Nanobody interface swaps against an archaeal DUF3795 protein

The starting design was a 121-residue nanobody that sat with all three CDR loops against a DUF3795 domain-containing protein from Archaea, at a site made of helices and loops.

Target sequence, possibly a single domain: MKAPSVRMAACGLDCQTCSLRTFPFDSEAAEEALSWYRKQGWLEEGEGVEEAVVKGLYCKGCHGPRNEHWSPDCWILACCVDARNLDTCTECREFPCKRLLDWSEGNEAYSQALRNLHSISKDFAGREY

Starting nanobody: QVQLVESGGGSVQAGGSLRLSCAASGYTSSIIVMAWFRQAPGKGDERVAVINLSIGLTNYADSVKGRFTISQDNAKNTVYLQMNSLKPEDTALYYCASQDIGGPFEGYANWGQGTQVTVSS

Computed backbone of the complex, before any changes:
């Protein structure tokens, strides 16, 4: 079974390849995610994908239900998706806003997320004159 | 740039209780796991409690199970460690750590400075 296509995270993280989202549909993602869940003590040795999903250890991305998002209190989610009804921050007039820029400096994964957003923004930026 | 700050440590007699707090500040939007660790004199680090911030699943080290409880205040990006029935062997520097959604499988990205807990017999 192939993973459903999803939009990029509002902040630019790559949800297409994220094991926390893709593990029900991809065996290598399952190996990684389930191993991590067991290391945390949230999944027993004999439990697999179905048990993890039933327990709520599953992320459906920024455009899925909030109770199925691993970071439901995310400020980017609240601002971009909930308040402004946008797909990603690239659709905001303020992009890239100072808060997002400061956030992106927090680590390499967030810096890459911002670069992903710039790549998308380039695709939409051709409406000049 | 997540900052973790612990508070609530102190000295207590055996059998007593303490409640520790770990407040997360800065750009906390991608934190998905928070945990309490402790380091006793002459010993390595031990993770005593962990919580999934999304759905509230927890886990505890066997040495503290039934006595310690981790909980969260979603509105304040804060987790707590309620420590009951304290023993002298619980004496340690207690500190919190967090994992981010961008790299959860590489371990803990952010660490606090710690708060001292001393339990006298």
């Amino acid at each position: 079974m192939k993973a459903p296509s999803v939009r990029m995270a509002a902040c630019g993280l790559d949800c297409q390849t994220c094991s926390l989202r893709t593990f029900p549909f991809d065996s290598e993602a399952a190996e990684e995610a389930l191993s991590w869940y067991r290391k945390q003590g949230w999944l027993e040795e004999g439990e697999g994908v179905e048990e993890a999903v039933v327990k709520g250890l599953y992320c459906k991305g920024c455009h899925g239900p909030r109770n199925e998002h691993w970071s439901p209190d995310c400020w980017i989610l609240a601002c971009c998706v909930d308040a402004r009804n946008l797909d990603t921050c690239t659709e905001c007039r303020e992009f890239p806003c100072k808060r997002l820029l400061d956030w992106s400096e927090g680590n390499e994964a967030y810096s890459q997320a911002l670069r992903n957003l710039h790549s998308i923004s380039k695709d939409f930026a051709g409406r000049e004159y | 740039q997540v900052q973790l700050v612990e508070s609530g440590g102190g000295s207590v007699q055996a059998g007593g209780s303490l409640r520790l707090s770990c407040a997360a500040s800065g750009y906390t939007s991608s934190i998905i796991v928070m945990a309490w660790f402790r380091q006793a004199p002459g010993k390595g680090d031990e993770r005593v409690a962990v919580i999934n911030l999304s759905i509230g699943l927890t886990n505890y080290a066997d040495s503290v199970k039934g006595r310690f409880t981790i909980s969260q205040d979603n509105a304040k990006n804060t987790v707590y460690l309620q420590m009951n029935s304290l023993k002298p062997e619980d004496t340690a520097l207690y500190y919190c750590a967090s994992q981010d959604i961008g790299g959860p499988f590489e371990g803990y990205a952010n660490w606090g400075q710690g708060t001292q807990v001393t339990v006298s017999s």

Residues are numbered sequentially along each chain, not by an antibody scheme. In CDR1, Tyr27, Ser29 and Ser30 hydrogen-bonded to the target's Asp102, Ser71 and Tyr110, respectively. CDR2 covered target Trp42 and Trp70, framework Arg47 bonded to target Gln40, and CDR3 laid Pro104 and Phe105 against target Trp36. All structures and binding outcomes here were computational estimates, and none was measured. Each round made its swaps on the template, the best design up to that point.

Round 1. S29D and F105Y were predicted to destabilize the complex greatly. Binder Ser29 had rested on target Cys74 and Trp75, while Phe105 had nestled among target Ser19, Leu20, Glu32, Ala33 and Trp36. The variant had no reliable pose. An added charge or hydroxyl may have been costly to bury at these sites.

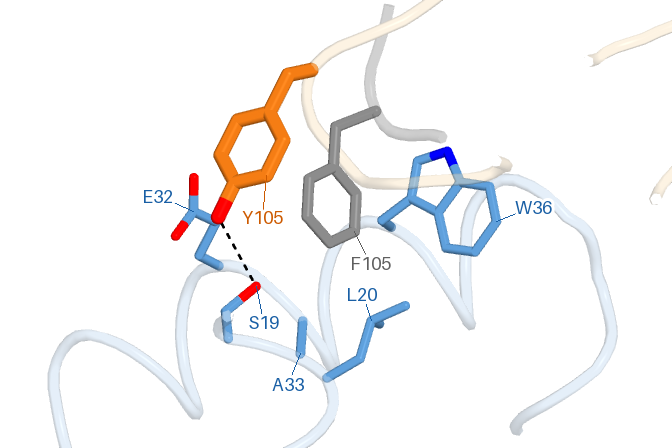
F105Y, with the old side chain in gray, the new one in orange, and target Ser19, Leu20, Glu32, Ala33 and Trp36 in blue. Here and below, any dashes link polar atoms that lie close in one sampled model; some don't hold up in repeat predictions, and the text doesn't count them.

Round 2. The predicted effect of I51P with N52F, both in CDR2, was strongly negative. Binder Ile51 had only grazed target Trp42, whereas Asn52 lay against target Trp42 and Trp70. No dependable complex emerged. Proline could have distorted the backbone, or phenylalanine could have crowded the tryptophans.

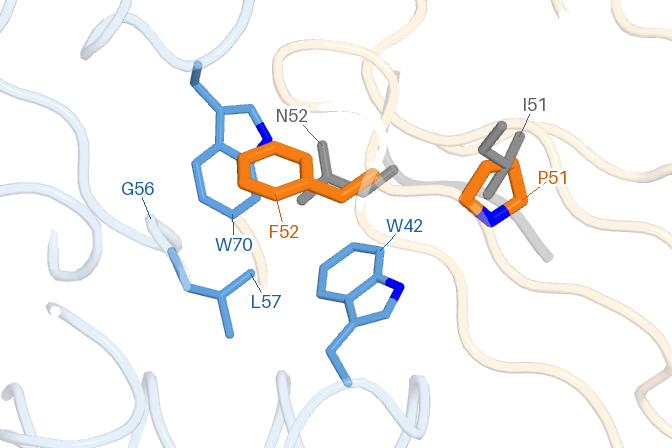
N52F and I51P beside target Trp42, Gly56, Leu57 and Trp70.

Round 3. N52E plus F105W was predicted to be highly deleterious. The binder could not be placed with confidence, leaving only the old contacts as a guide. Glutamate would have brought a charge against target Trp42 and Trp70, and tryptophan may have outgrown the space by target Leu20 and Trp36.

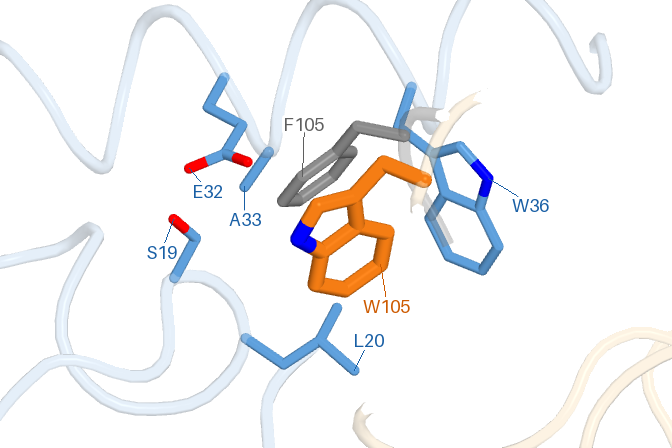
F105W among target Ser19, Leu20, Glu32, Ala33 and Trp36.

Round 4. One swap in each CDR, S29A, L57R and G102K, had a large negative predicted effect. Binder Leu57 had made hydrophobic contact with Trp42 and Leu57 of the target, and Gly102 had brushed target Leu13 and Ala109. The new pose was uncertain. Long charged side chains probably suited those surfaces poorly, though losing the binder's Ser29 hydroxyl may also have mattered.

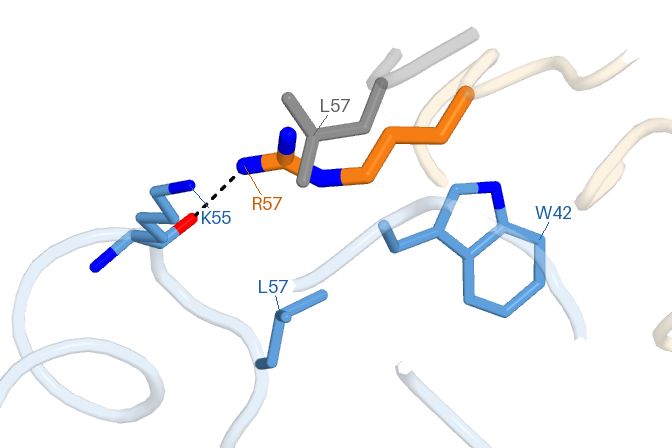
L57R near target Trp42, Lys55 and Leu57.

Round 5. S29Y and V50W were predicted to be deleterious. Binder Ser29 had fitted against target Cys74 and Trp75, and Val50 in CDR2 had lightly touched target Gln40 and Trp42. Either site may have lacked room for an aromatic ring, but there was no trustworthy pose to confirm this.

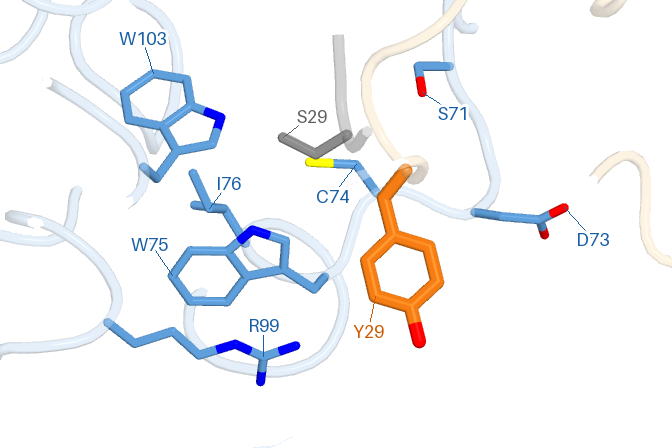
S29Y near target Ser71, Cys74, Trp75 and Trp103.

Round 6. Pairing N52F with I55Y was predicted to destabilize the complex severely. Binder Asn52 had met target Trp42 and Trp70, and Ile55 had leaned on target Gly56 and Leu57. The new contacts could not be established. Round 2 shared N52F and fared similarly, which cast suspicion on that swap without isolating it.

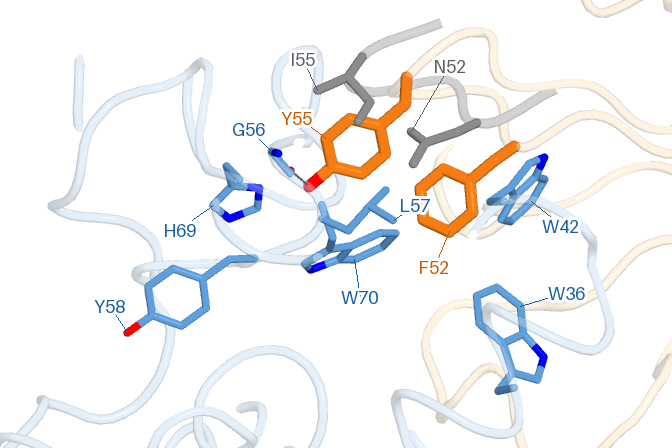
I55Y and N52F with target Trp42, Gly56, Leu57 and Trp70.

Round 7. For Y27F, I32T and I101R, the predicted effect was strongly negative. The swaps removed the hydroxyl from a tyrosine that bonded to target Asp102, made a contact with target Trp70 more polar, and put a CDR3 charge near target Leu13. Without a credible pose, any of them could have been responsible.

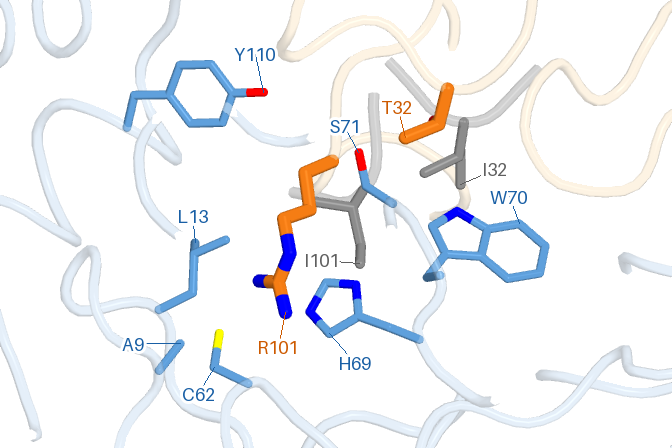
I101R and I32T near target Leu13, Trp70, Ser71 and Tyr110.

Round 8. I55P with L57D was predicted to destabilize the complex. Binder Pro55 gave up target Gly56 and Leu57 and only skimmed target Lys55, while Asp57 kept target Trp42 but lost target Leu57. Binder Asn52 and Ser54 also came off target Trp70, although Ser54 reached target Pro72. CDR2 seemed to have lost useful hydrophobic coverage, and the starting design remained the template.

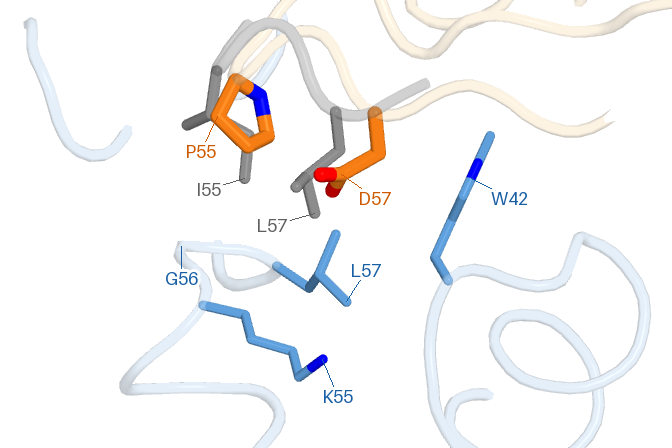
L57D and I55P beside target Trp42, Lys55, Gly56 and Leu57.

Round 9. S30H, I51S and G102I were predicted to stabilize the complex. The pose shifted, and binder His30 left target Tyr110 to bond with target Asp73 and rest on Cys74. Binder Ile102 lay against target Leu13 and Trp70, plausibly filling hydrophobic space that glycine had left open, while Ser51 remained a marginal contact. Binder Asn52 lost target Trp42, but it and Ser54 gained hydrogen bonds to the target's Trp70 backbone and Asp73, respectively. Credit could not be divided, and all three swaps entered the template.

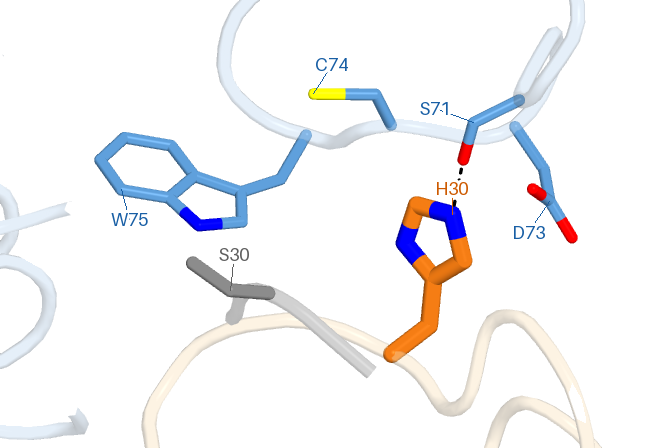
S30H near target Ser71, Asp73, Cys74 and Trp75, with the old binder laid onto the new pose.

Round 10. The predicted effect of H30S, N52L and D100E was negative. Binder Ser30 scarcely reached target Asp73, and Ser54 lost its bond to that residue. Binder Leu52 touched target Trp42 and Trp70 but lacked asparagine's bond to the Trp70 backbone, which Ser54 took over. Binder Glu100 retained a main-chain bond to target Tyr110, so the rearranged polar contacts seemed the likelier cause.

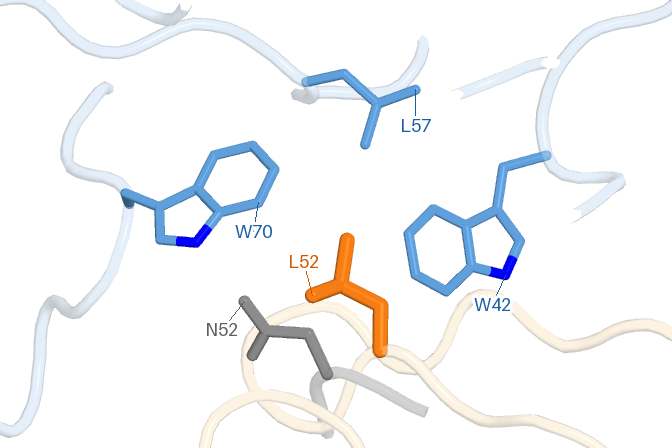
N52L beside target Trp42, Leu57 and Trp70.

Round 11. Two histidine swaps, N52H and I55H, were predicted to be deleterious. Binder His52 kept the bond to the target's Trp70 backbone, while His55 traded contact with target Trp70 and Pro72 for a bond to the target's His69 backbone. Binder Val50 and Leu57 lost target Trp42 and Trp70, respectively. The new bond apparently did not repay the lost nonpolar contact.

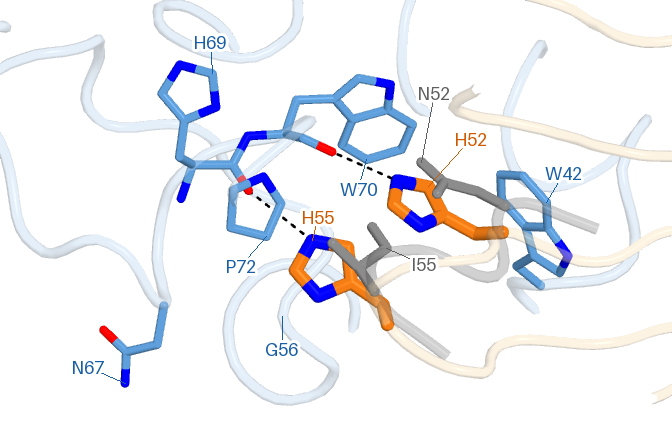
I55H and N52H with target Trp42, His69, Trp70 and Pro72.

Round 12. S51F, N52Q and Y108G together were predicted to destabilize the complex. Neither Phe51 nor Gly108 of the binder held a steady contact. Binder Gln52 preserved the bond to the target's Trp70 backbone, but hydrogen bonds to target Gly41 and Trp36 disappeared elsewhere. The swaps may have acted indirectly, through loop shape.

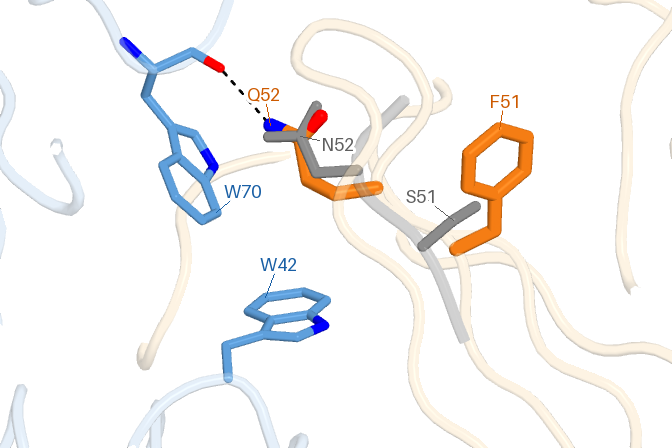
N52Q and S51F near target Trp42 and Trp70.

Round 13. A large negative effect was predicted for V50A, L57M and I102Q. Binder Val50 and Leu57 had covered target Trp42, and Ile102 had covered target Leu13 and Trp70. No convincing pose was found. Shrinking valine and making isoleucine polar may have weakened both hydrophobic patches at once.

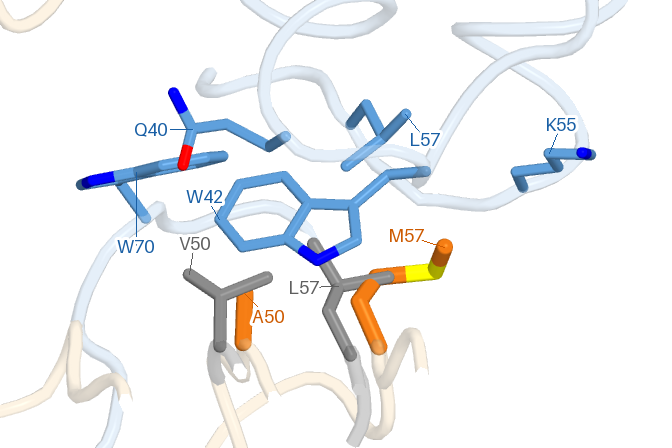
L57M and V50A with target Gln40, Trp42, Leu57 and Trp70.

Round 14. H30W with I101T was predicted to be neutral. Binder Trp30 stayed against target Asp73 without histidine's hydrogen bond, and Thr101 touched target Tyr110 as well as Ala109. Contacts elsewhere were both gained and lost, perhaps cancelling out. The template was unchanged.

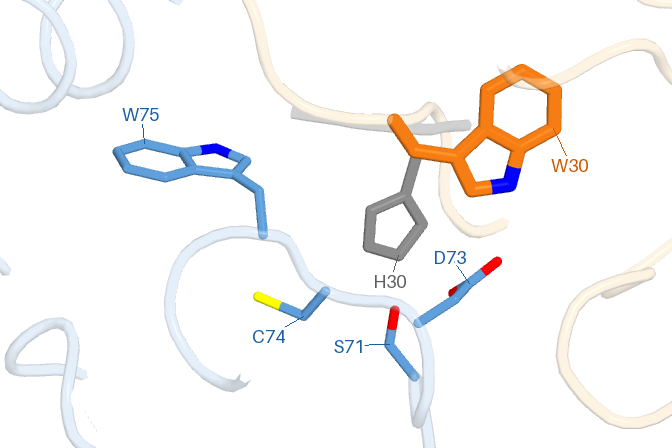
H30W beside target Ser71, Asp73, Cys74 and Trp75.

Round 15. I32A and P104I were predicted to be beneficial. Binder Ala32 settled onto target Trp70, which isoleucine had only brushed, and Val33 gained target Trp36 and Trp70, suggesting that a smaller residue let CDR1 approach. Binder Ile104 gave up proline's contacts with target Leu20 and Glu32, but stayed on target Trp36 and bonded to it through the main chain. Binder Thr58 added a main-chain bond to target Trp42. Either swap could have driven the gain, and both joined the template.

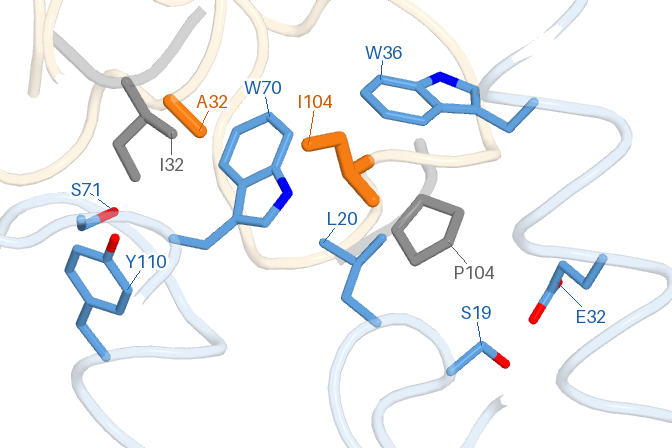
P104I and I32A with target Leu20, Glu32, Trp36 and Trp70.

Round 16. H30S and L57I left the predicted stability about the same. Binder His30, which by then bonded to the target's Trp103 backbone and lay on its Gly106 and Tyr110, became a serine that hardly met Tyr110. Binder Ile57 kept target Trp42 and Leu57 and added target Trp70, which binder Ala32 lost. These changes may have balanced, and neither swap was kept.

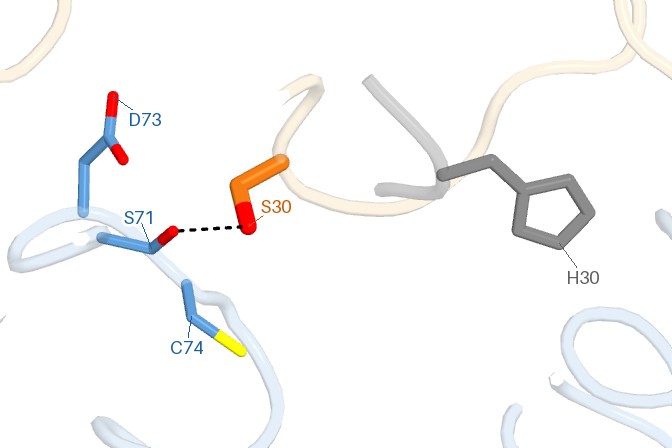
H30S near target Ser71, Asp73 and Cys74, with the old binder laid onto the new pose.

Round 17. The predicted effect of S29N with G103S was positive. Binder Ser29 had retained only glancing contacts, whereas Asn29 rested on target Cys74 and Trp75 and hydrogen-bonded to target Trp103. Binder Tyr27 left target Asp102 and reached target Tyr110, to which His30 also bonded. Binder Ser103 made no lasting contact, so asparagine's longer polar side chain was the more direct explanation, though an effect on CDR3 shape remained possible. Both swaps were kept.

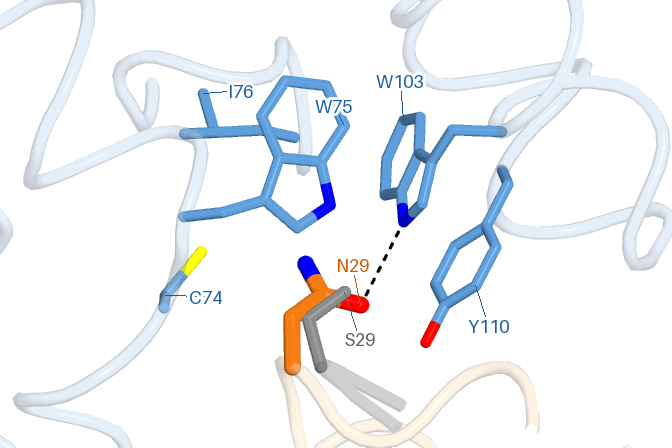
S29N among target Cys74, Trp75, Ile76, Trp103 and Tyr110.

The round 17 design was the best overall. It carried S29N, S30H, I32A, I51S, G102I, G103S and P104I, had a confidently modelled interface, and was predicted to form a far more stable complex than the starting design.

Final nanobody: QVQLVESGGGSVQAGGSLRLSCAASGYTNHIAVMAWFRQAPGKGDERVAVSNLSIGLTNYADSVKGRFTISQDNAKNTVYLQMNSLKPEDTALYYCASQDIISIFEGYANWGQGTQVTVSS

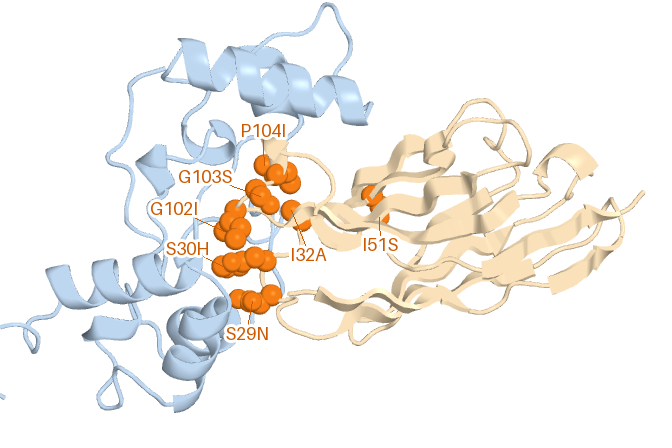
The whole final complex, with the target in pale blue, the binder in pale orange and side chains that differ from the start as orange spheres.

The predictions favored a binder that covered the target's tryptophans with well-fitted nonpolar side chains. Binder Val50 and Leu57 lay on target Trp42, a small Ala32 and the aliphatic Ile55 on target Trp70, and Val33, Ile104 and Phe105 on target Trp36, while Ile102 covered target Leu13 and Tyr110. They also favored compact polar residues for hydrogen bonding: binder Asn29 to target Trp103, Asn52 to the target's Trp70 backbone, and Ser54 to target Asp73. Binder position 30 appeared more tolerant, and isoleucine at 57 and threonine at 101 occurred in neutral combinations.

Because swaps always came in groups, what to avoid could only be inferred. The predictions disfavored every design that replaced the binder's Val50, Asn52, Ile55 or Phe105, and every one that put a charge at binder position 29, 57, 101 or 102.